# A helical minibinder against a GNAT family acetyltransferase

The target, a GNAT family acetyltransferase from Gammaproteobacteria: MNIEYRFIDVETDYETCYEFRKDAYFCSFATYQGFETFIEGYKERLLERIHHPDWFYFHLWYGGRIIGQLEFRCFSTLKKTGYLHLIYLAAEYRGMGLAGELERFIAGRLMEKGCQYCLLSVSRSNQRTLIHYAKFGWHYDSPNPKHDTTDFYLRVLSE

The starting binder: MDEQEELARELAQAFYEYNLRQGKTPEEAYESFKKWYESLKGKASEEFLKFLEMALEVLKEKMN

This is the structural model for those sequences.
Amino acid sequence: MNIEYRFIDVETDYETCYEFRKDAYFCSFATYQGFETFIEGYKERLLERIHHPDWFYFHLWYGGRIIGQLEFRCFSTLKKTGYLHLIYLAAEYRGMGLAGELERFIAGRLMEKGCQYCLLSVSRSNQRTLIHYAKFGWHYDSPNPKHDTTDFYLRVLSE
Amino acid sequence: MDEQEELARELAQAFYEYNLRQGKTPEEAYESFKKWYESLKGKASEEFLKFLEMALEVLKEKMN
Repeated sequence: MNIEYRFIDVETDYETCYEFRKDAYFCSFATYQGFETFIEGYKERLLERIHHPDWFYFHLWYGGRIIGQLEFRCFSTLKKTGYLHLIYLAAEYRGMGLAGELERFIAGRLMEKGCQYCLLSVSRSNQRTLIHYAKFGWHYDSPNPKHDTTDFYLRVLSE
Repeated sequence: MDEQEELARELAQAFYEYNLRQGKTPEEAYESFKKWYESLKGKASEEFLKFLEMALEVLKEKMN
């Protein structure tokens, strides 16, 4: 399966970004309640960040269609540590063995920038996602002080 | 077994398999997970701690 990674064209494809975030939100919480607050200012943040060399916003293309979205950055709050904001595949492309390729792509981009680690945050109640991250080498790091129900997980990018 | 037990077994299995692929022993995997569990006492809900306890017991069984 030949996936193309293209930088997001926010002006053209924002509606796709919005819908992917909406679906990702539902996948995480089993509801759309609160999504409007969650998504406030998202387009503005994309437009601001897309020009920064340490922020990565990709659409995954296959057969002329956008099938997924990646959002991550290098140099978070920890030294040599990136942050994974979104790893998303449309439902019909899940379970096809693509997750490992996406994890390798993210790791490669972060290592090119000099990152050695990557962080993400996830709710303790999202047990299915915790299992997924365990499969790909993400391990517990610390509680998230800003959101008392979530924890940070860390991945060593070279593993 | 109920849904929580099944998910806990899946978590333990995924954690175990990853650690062994990295060259860790079953004992090292168990101790790493136990350290995580211990760090959340007094912070996480009793429900989440029981979930992690179930996974930790699965990892303990894999040492024997």

The site centers on a target helix bearing Q127, R128, L130, I131, A134, K135 and F136. Beside it lie strand residues Y140, D151 and Y153 and loop residues R124, G137 and E159. The 64-residue binder has three helices: the first lies against the target helix, the second meets the strand tyrosines, and the third reaches R124, Q127 and L130.

Every structure and effect on binding described here comes from computation, not experiment. Each trial modifies the template, meaning the best design so far, and is compared with it. Substitutions are always in the binder.

## Trial 1

Q4→L, R21→I and F48→V are combined. Q4 hydrogen-bonds to target Q127, R21 bonds to the backbone of target K135, and F48 rests on target R124 and L130. Predicted affinity is far lower, and no reliable pose emerges. Two hydrogen-bonding side chains and an aromatic ring disappear together, so the loss cannot be apportioned.

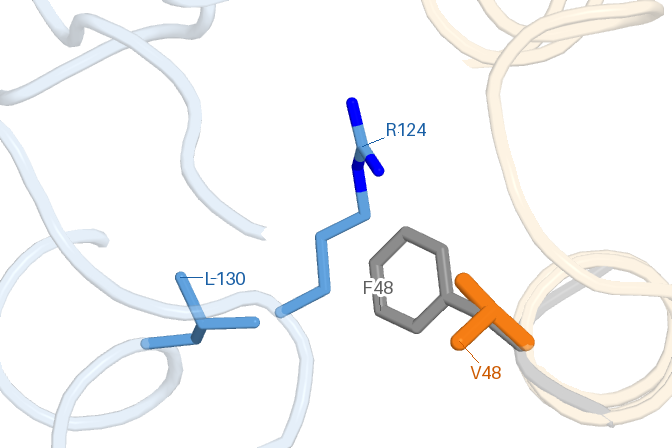
F48→V near target R124 and L130, overlaid on the template pose, with the old side chain gray, the new one orange and target residues blue. Each close-up shows one of several predicted models, with close polar atoms joined by dashes; the description keeps to bonds found in a majority of the models.

## Trial 2

L40→I alters a helix 2 residue lying against target Y140, while F51→S removes a helix 3 ring from target Q127. The calculation strongly disfavors the pair, leaving the binder's placement uncertain. Serine offers little packing surface and isoleucine branches close to the backbone; either could be responsible.

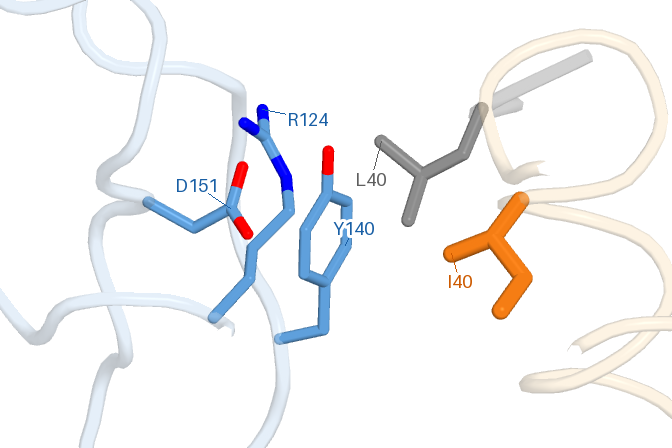
L40→I beside target R124, Y140 and D151.

## Trial 3

F15→R, K43→Q and F48→L come together. F15 only grazes target A134, K43 brushes target P143, and F48 contacts target R124 and L130. The set is predicted to weaken binding greatly and yields no dependable complex. One possibility is that F15 supports the binder's own core, where a charge would be costly.

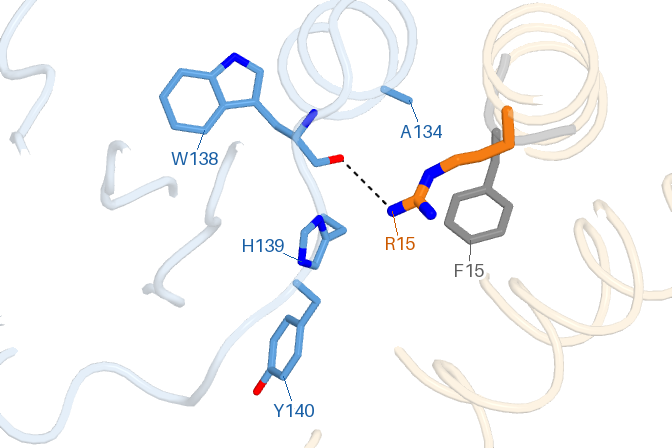
F15→R with target A134, W138, H139 and Y140.

## Trial 4

F48→Y adds a hydroxyl to the helix 3 ring that rests on target R124 and L130. This is predicted to boost binding, and the variant becomes the template. Y48 keeps R124, while binder L11 and W36 take over the contact with L130. A ring with a polar tip may suit the arginine's surroundings, although no new hydrogen bond appears.

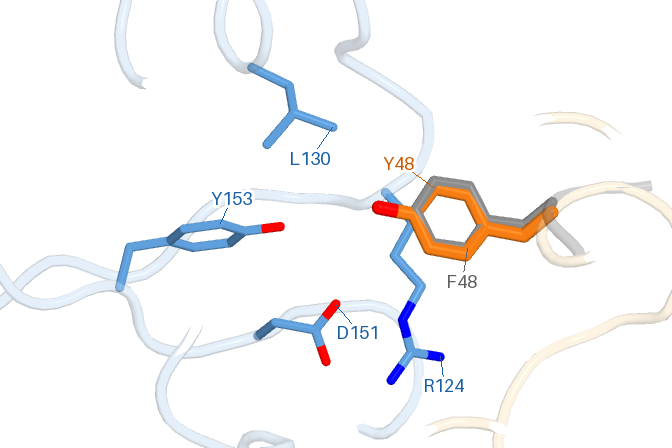
F48→Y among target R124, L130, D151 and Y153.

## Trial 5

F15→W enlarges the helix 1 ring at the edge of target A134, and A44→S adds a hydroxyl to a loop residue touching target R124. The variant ranks far lower, with no well-defined docking. Crowding by tryptophan and polarity at a small packing contact are both plausible causes.

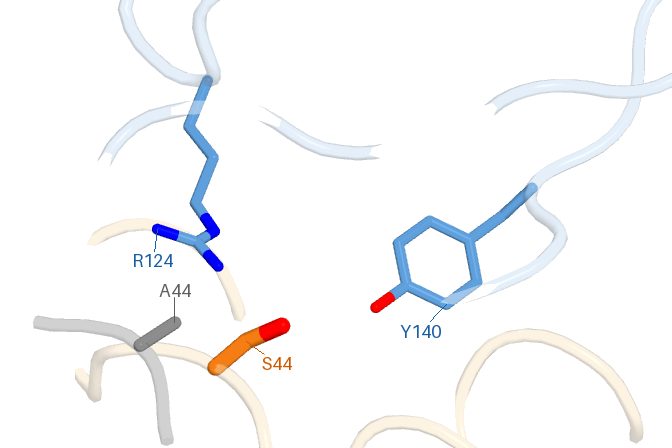
A44→S near target R124 and Y140.

## Trial 6

A44→G alone deletes the methyl group that meets target R124. Predicted affinity is much lower, and the binder cannot be placed with confidence. In this template, losing the contact or making the loop more flexible may be enough to unsettle the interface.

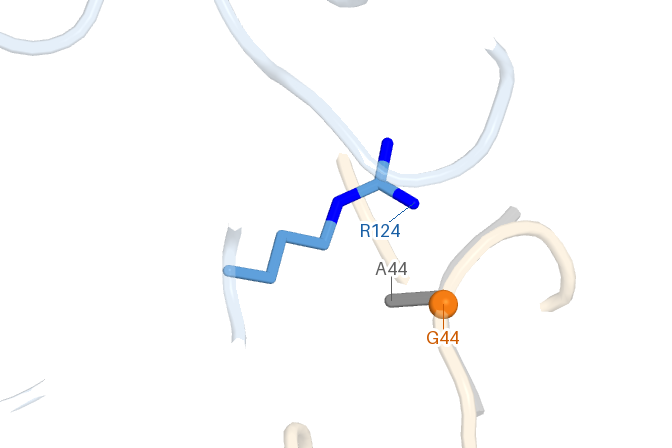
A44→G beside target R124.

## Trial 7

A44→M, Y48→F and F51→Q change two residues touching target R124 and one touching target Q127. Together they are predicted to diminish binding severely, and the pose is unresolved. Removing the hydroxyl reverses the substitution of trial 4, but methionine's bulk or the missing ring at 51 could also contribute.

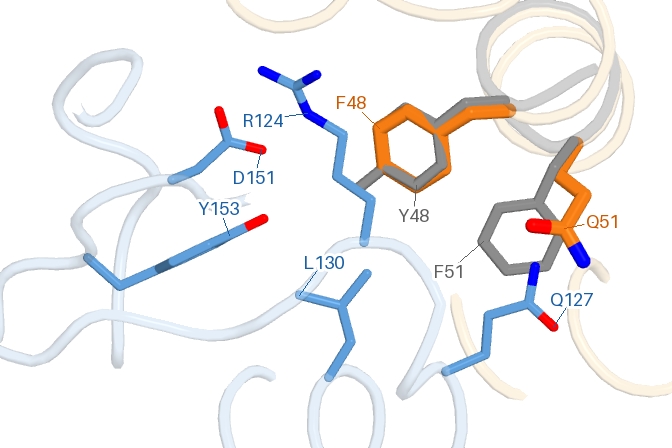
Y48→F and F51→Q overlaid on the template pose, near target R124, Q127 and L130.

## Trial 8

E10→L replaces a helix 1 glutamate that leans on target I131. The calculation disfavors it. Leucine still touches I131, but target L130 passes from binder L11 and W36 back to Y48. Glutamate's charge may suit nearby target R128, its salt-bridge partner in the starting design, though the template lacks a steady bridge.

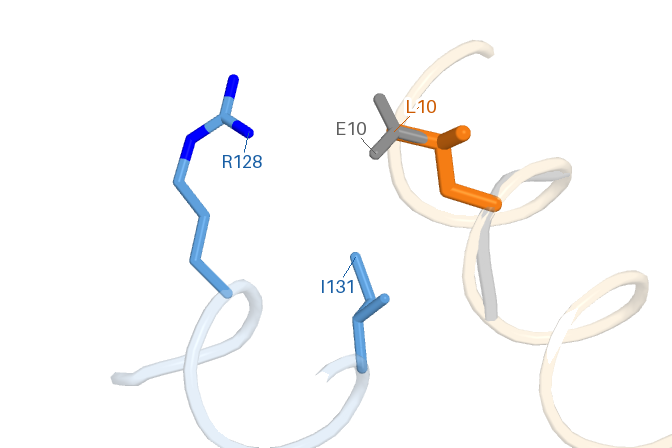
E10→L next to target R128 and I131.

## Trial 9

L7→F puts a ring where leucine nestles among target Q127, R128 and I131. The substitution is predicted to weaken binding sharply, and no trustworthy pose results. Phenylalanine is also hydrophobic, so shape is the likelier problem: a broad, rigid ring may not fit between the two helices.

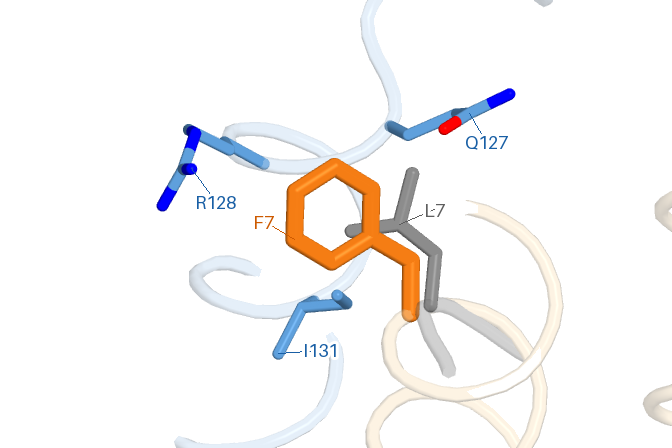
L7→F among target Q127, R128 and I131.

## Trial 10

Q4→M, L11→A and L40→I affect a hydrogen bond to target Q127, packing against target L130 and I131, and a contact with target Y140, respectively. The combination ranks much lower and has no settled placement. Alanine could leave a cavity over the target's hydrophobic patch, but its effect is not isolated.

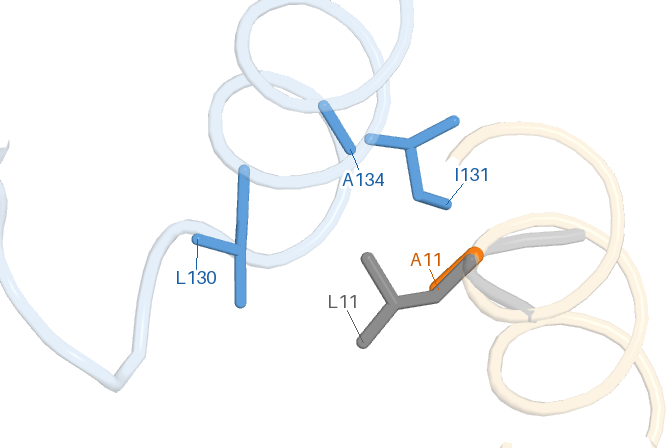
L11→A overlaid on the template pose, facing target L130, I131 and A134.

## Trial 11

R21→S shortens the helix 1 side chain that hydrogen-bonds to the backbone of target K135. Predicted affinity is far lower. Serine makes no lasting target contact; binder Y18 also loses its bond to target E159, and L11 its contact with target L130. Arginine's reach probably anchors this end of the helix and steadies its neighbors.

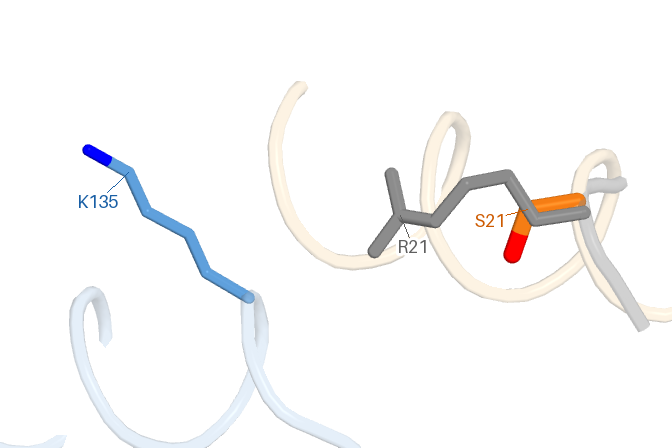
R21→S opposite target K135.

## Trial 12

Q4→V, L7→F and L40→F replace the hydrogen-bond partner of target Q127, the leucine among target Q127, R128 and I131, and the leucine on target Y140. The calculation heavily disfavors them and finds no convincing complex. L7→F was damaging alone, so little can be inferred about the other two.

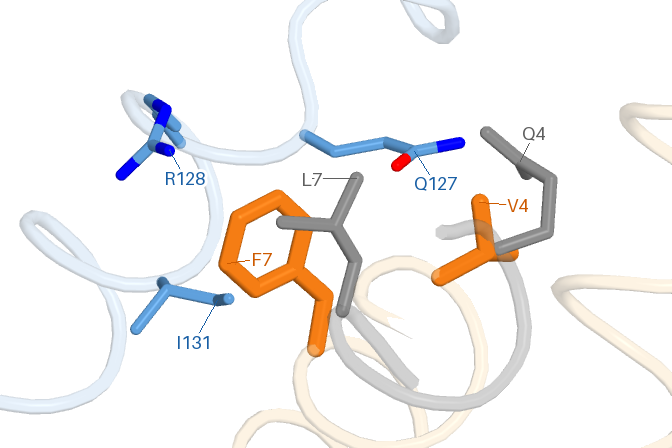
L7→F and Q4→V near target Q127, R128 and I131.

## Trial 13

L7→W and L11→Y enlarge the two leucines sharing target I131, while Y48→Q removes the ring on target R124. These are predicted to diminish binding greatly, with the binder's position left in doubt. Overcrowding along helix 1 would agree with trial 9, although losing Y48 may matter too.

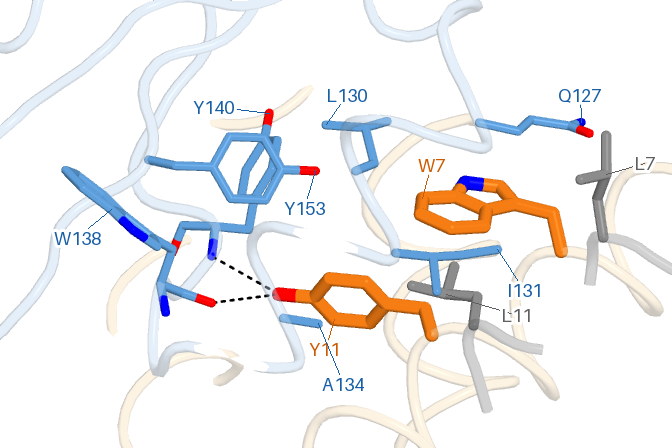
L11→Y and L7→W near target Q127, L130, I131 and A134.

## Trial 14

A14→Q lengthens a helix 1 residue set against target A134 and K135, and F51→R puts a charge in place of the ring on target Q127. The variant ranks far lower. It adopts a different pose, with Q14 skimming target P53 and R51 finding no consistent partner. Glutamine may be too large for the original fit, or arginine unwelcome near the target's own arginines.

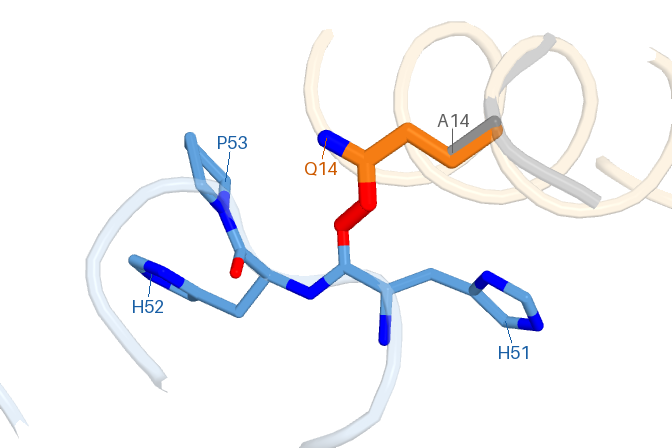
A14→Q near target H51, H52 and P53, with the old binder overlaid on the new pose.

## Trial 15

Y48→M and F51→I exchange the helix 3 rings on target R124 and Q127 for aliphatic side chains. Binding is predicted to weaken drastically, and no pose is secure. Both replacements are hydrophobic, suggesting that at least one position needs something more specific, perhaps a flat aromatic face.

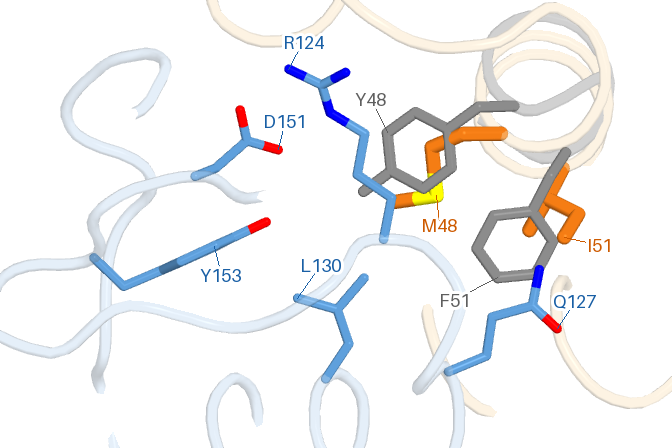
Y48→M and F51→I overlaid on the template pose, near target R124, Q127 and L130.

## Trial 16

L7→N and L40→Y add polar groups where leucines meet target Q127, R128 and I131, and target Y140. Predicted affinity is lower. N7 hydrogen-bonds to Q127 and R128, while Y40 bonds to Y140 and D151 and touches R124. Binder Y18 gains target H139, but Q4 loses Q127 and W36 loses L130. The new bonds may not repay the cost of stripping water from polar groups and shifting existing contacts.

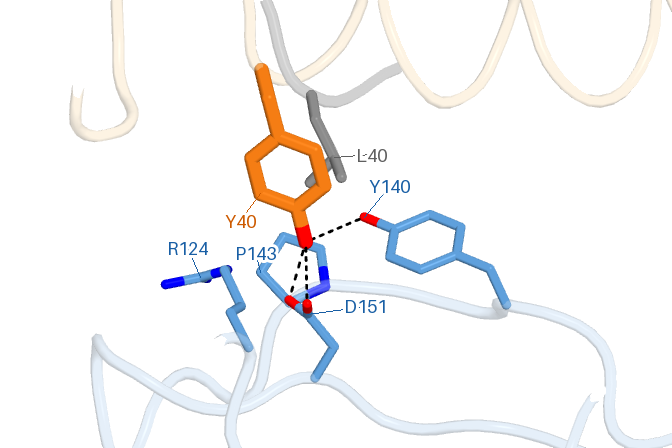
L40→Y among target R124, Y140, P143 and D151.

## Trial 17

D2→S, near the amino terminus, and S32→I, in helix 2, alter residues with no persistent target contact. The pair is favored by the calculation and joins Y48 in the template. Neither new residue engages the target, so contacts do not explain the gain; an effect on the binder's own fold is possible.

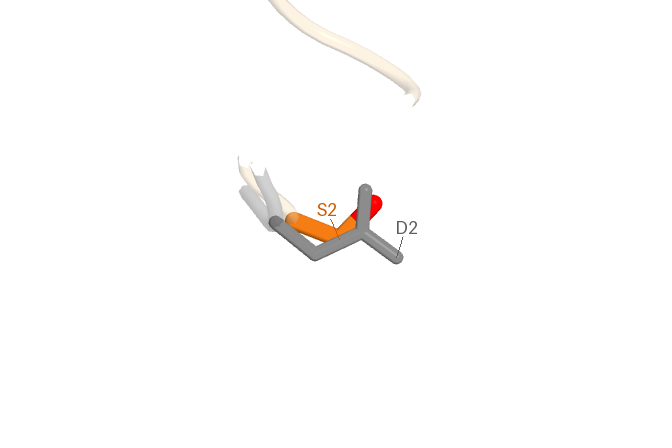
D2→S, with no target residue close enough to be drawn.

## Trial 18

Q13→E changes a helix 1 residue that does not engage the target, and Y48→H shrinks the ring on target R124. The variant ranks much lower. H48 still lies against R124 and hydrogen-bonds to its backbone, but binder A44 loses R124 and S39 loses a bond it makes to target Y140 in the template. The smaller ring may shift this region, though E13's charge cannot be excluded.

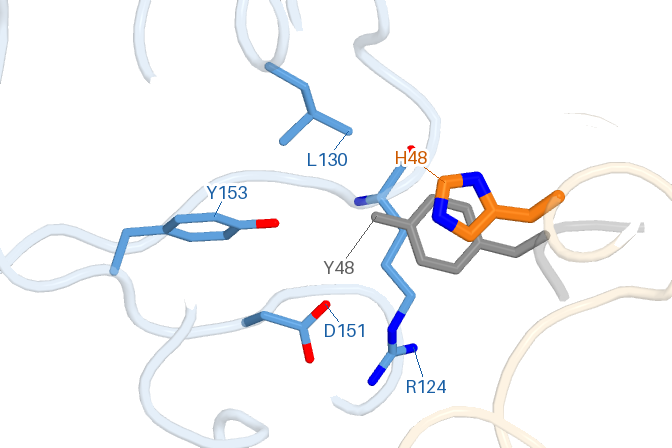
Y48→H among target R124, L130, D151 and Y153.

## Trial 19

L40→Q, A44→G and E53→K replace the leucine on target Y140, the alanine on target R124, and a helix 3 residue without a target partner. The set is predicted to strengthen binding and is carried forward. Q40 both lies against Y140 and hydrogen-bonds to it, while binder S39 gives up its bond. G44 only brushes R124, and K53 makes no steady contact. Glutamine plausibly suits tyrosine's mixed character, but no substitution is isolated. Since A44→G alone was strongly disfavored, its effect appears to depend on the surrounding sequence.

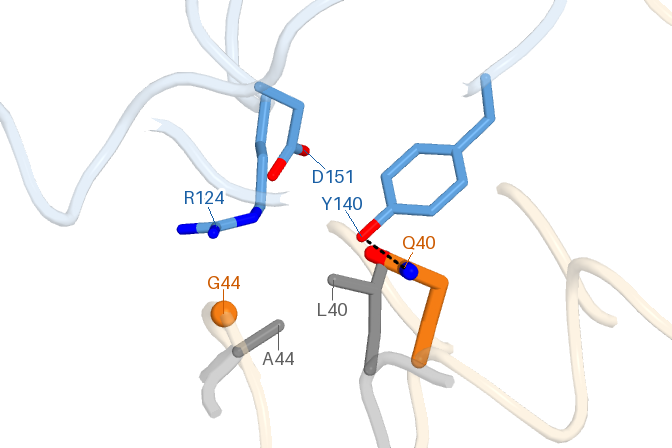
L40→Q and A44→G near target R124, Y140 and D151.

## The resulting design

The best design carries D2→S, S32→I, L40→Q, A44→G, F48→Y and E53→K. It ranks far higher than the starting binder, and its interface is modelled with confidence.

Its sequence: MSEQEELARELAQAFYEYNLRQGKTPEEAYEIFKKWYESQKGKGSEEYLKFLKMALEVLKEKMN

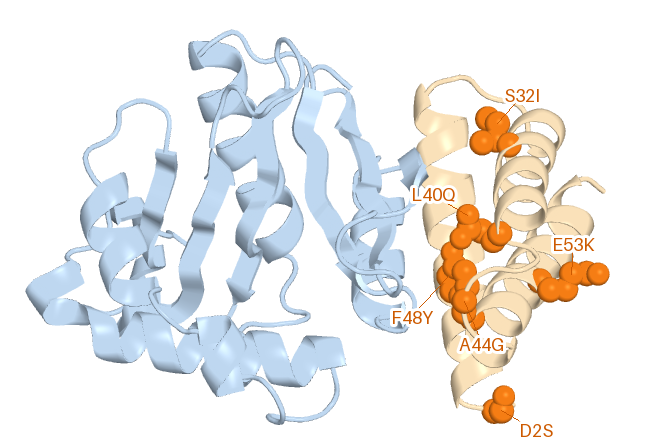
The whole complex, with the target pale blue, the binder pale orange and side chains that differ from the start as orange spheres.

## What the target asks of a binder

Along helix 1, the predictions favor a close fit around target I131: leucine at binder position 7, leucine retained at 11, and glutamate over leucine at 10. Small A14 lies against target A134 and K135. Farther along, long R21 reaches the K135 backbone, while Y18 covers target F136 and G137 and bonds to E159.

On helix 2, binder W36 covers target Y140 and Y153, and the favored design has glutamine at 40, offering Y140 both packing and a hydrogen bond. On helix 3, the predictions prefer tyrosine at 48 against target R124 and retain F51 against target Q127. W36 and Y18 were never varied, and the evidence for L11, A14, Q40 and F51 comes only from combined substitutions.

The calculations argue against a bulky ring at 7, a short side chain at 21, glycine at 44 without accompanying changes, and combinations that strip the rings from helix 3. Extra hydrogen bonds alone are no guide: they accompany a predicted gain where the surrounding packing largely survives, and losses where neighboring contacts are disturbed more widely.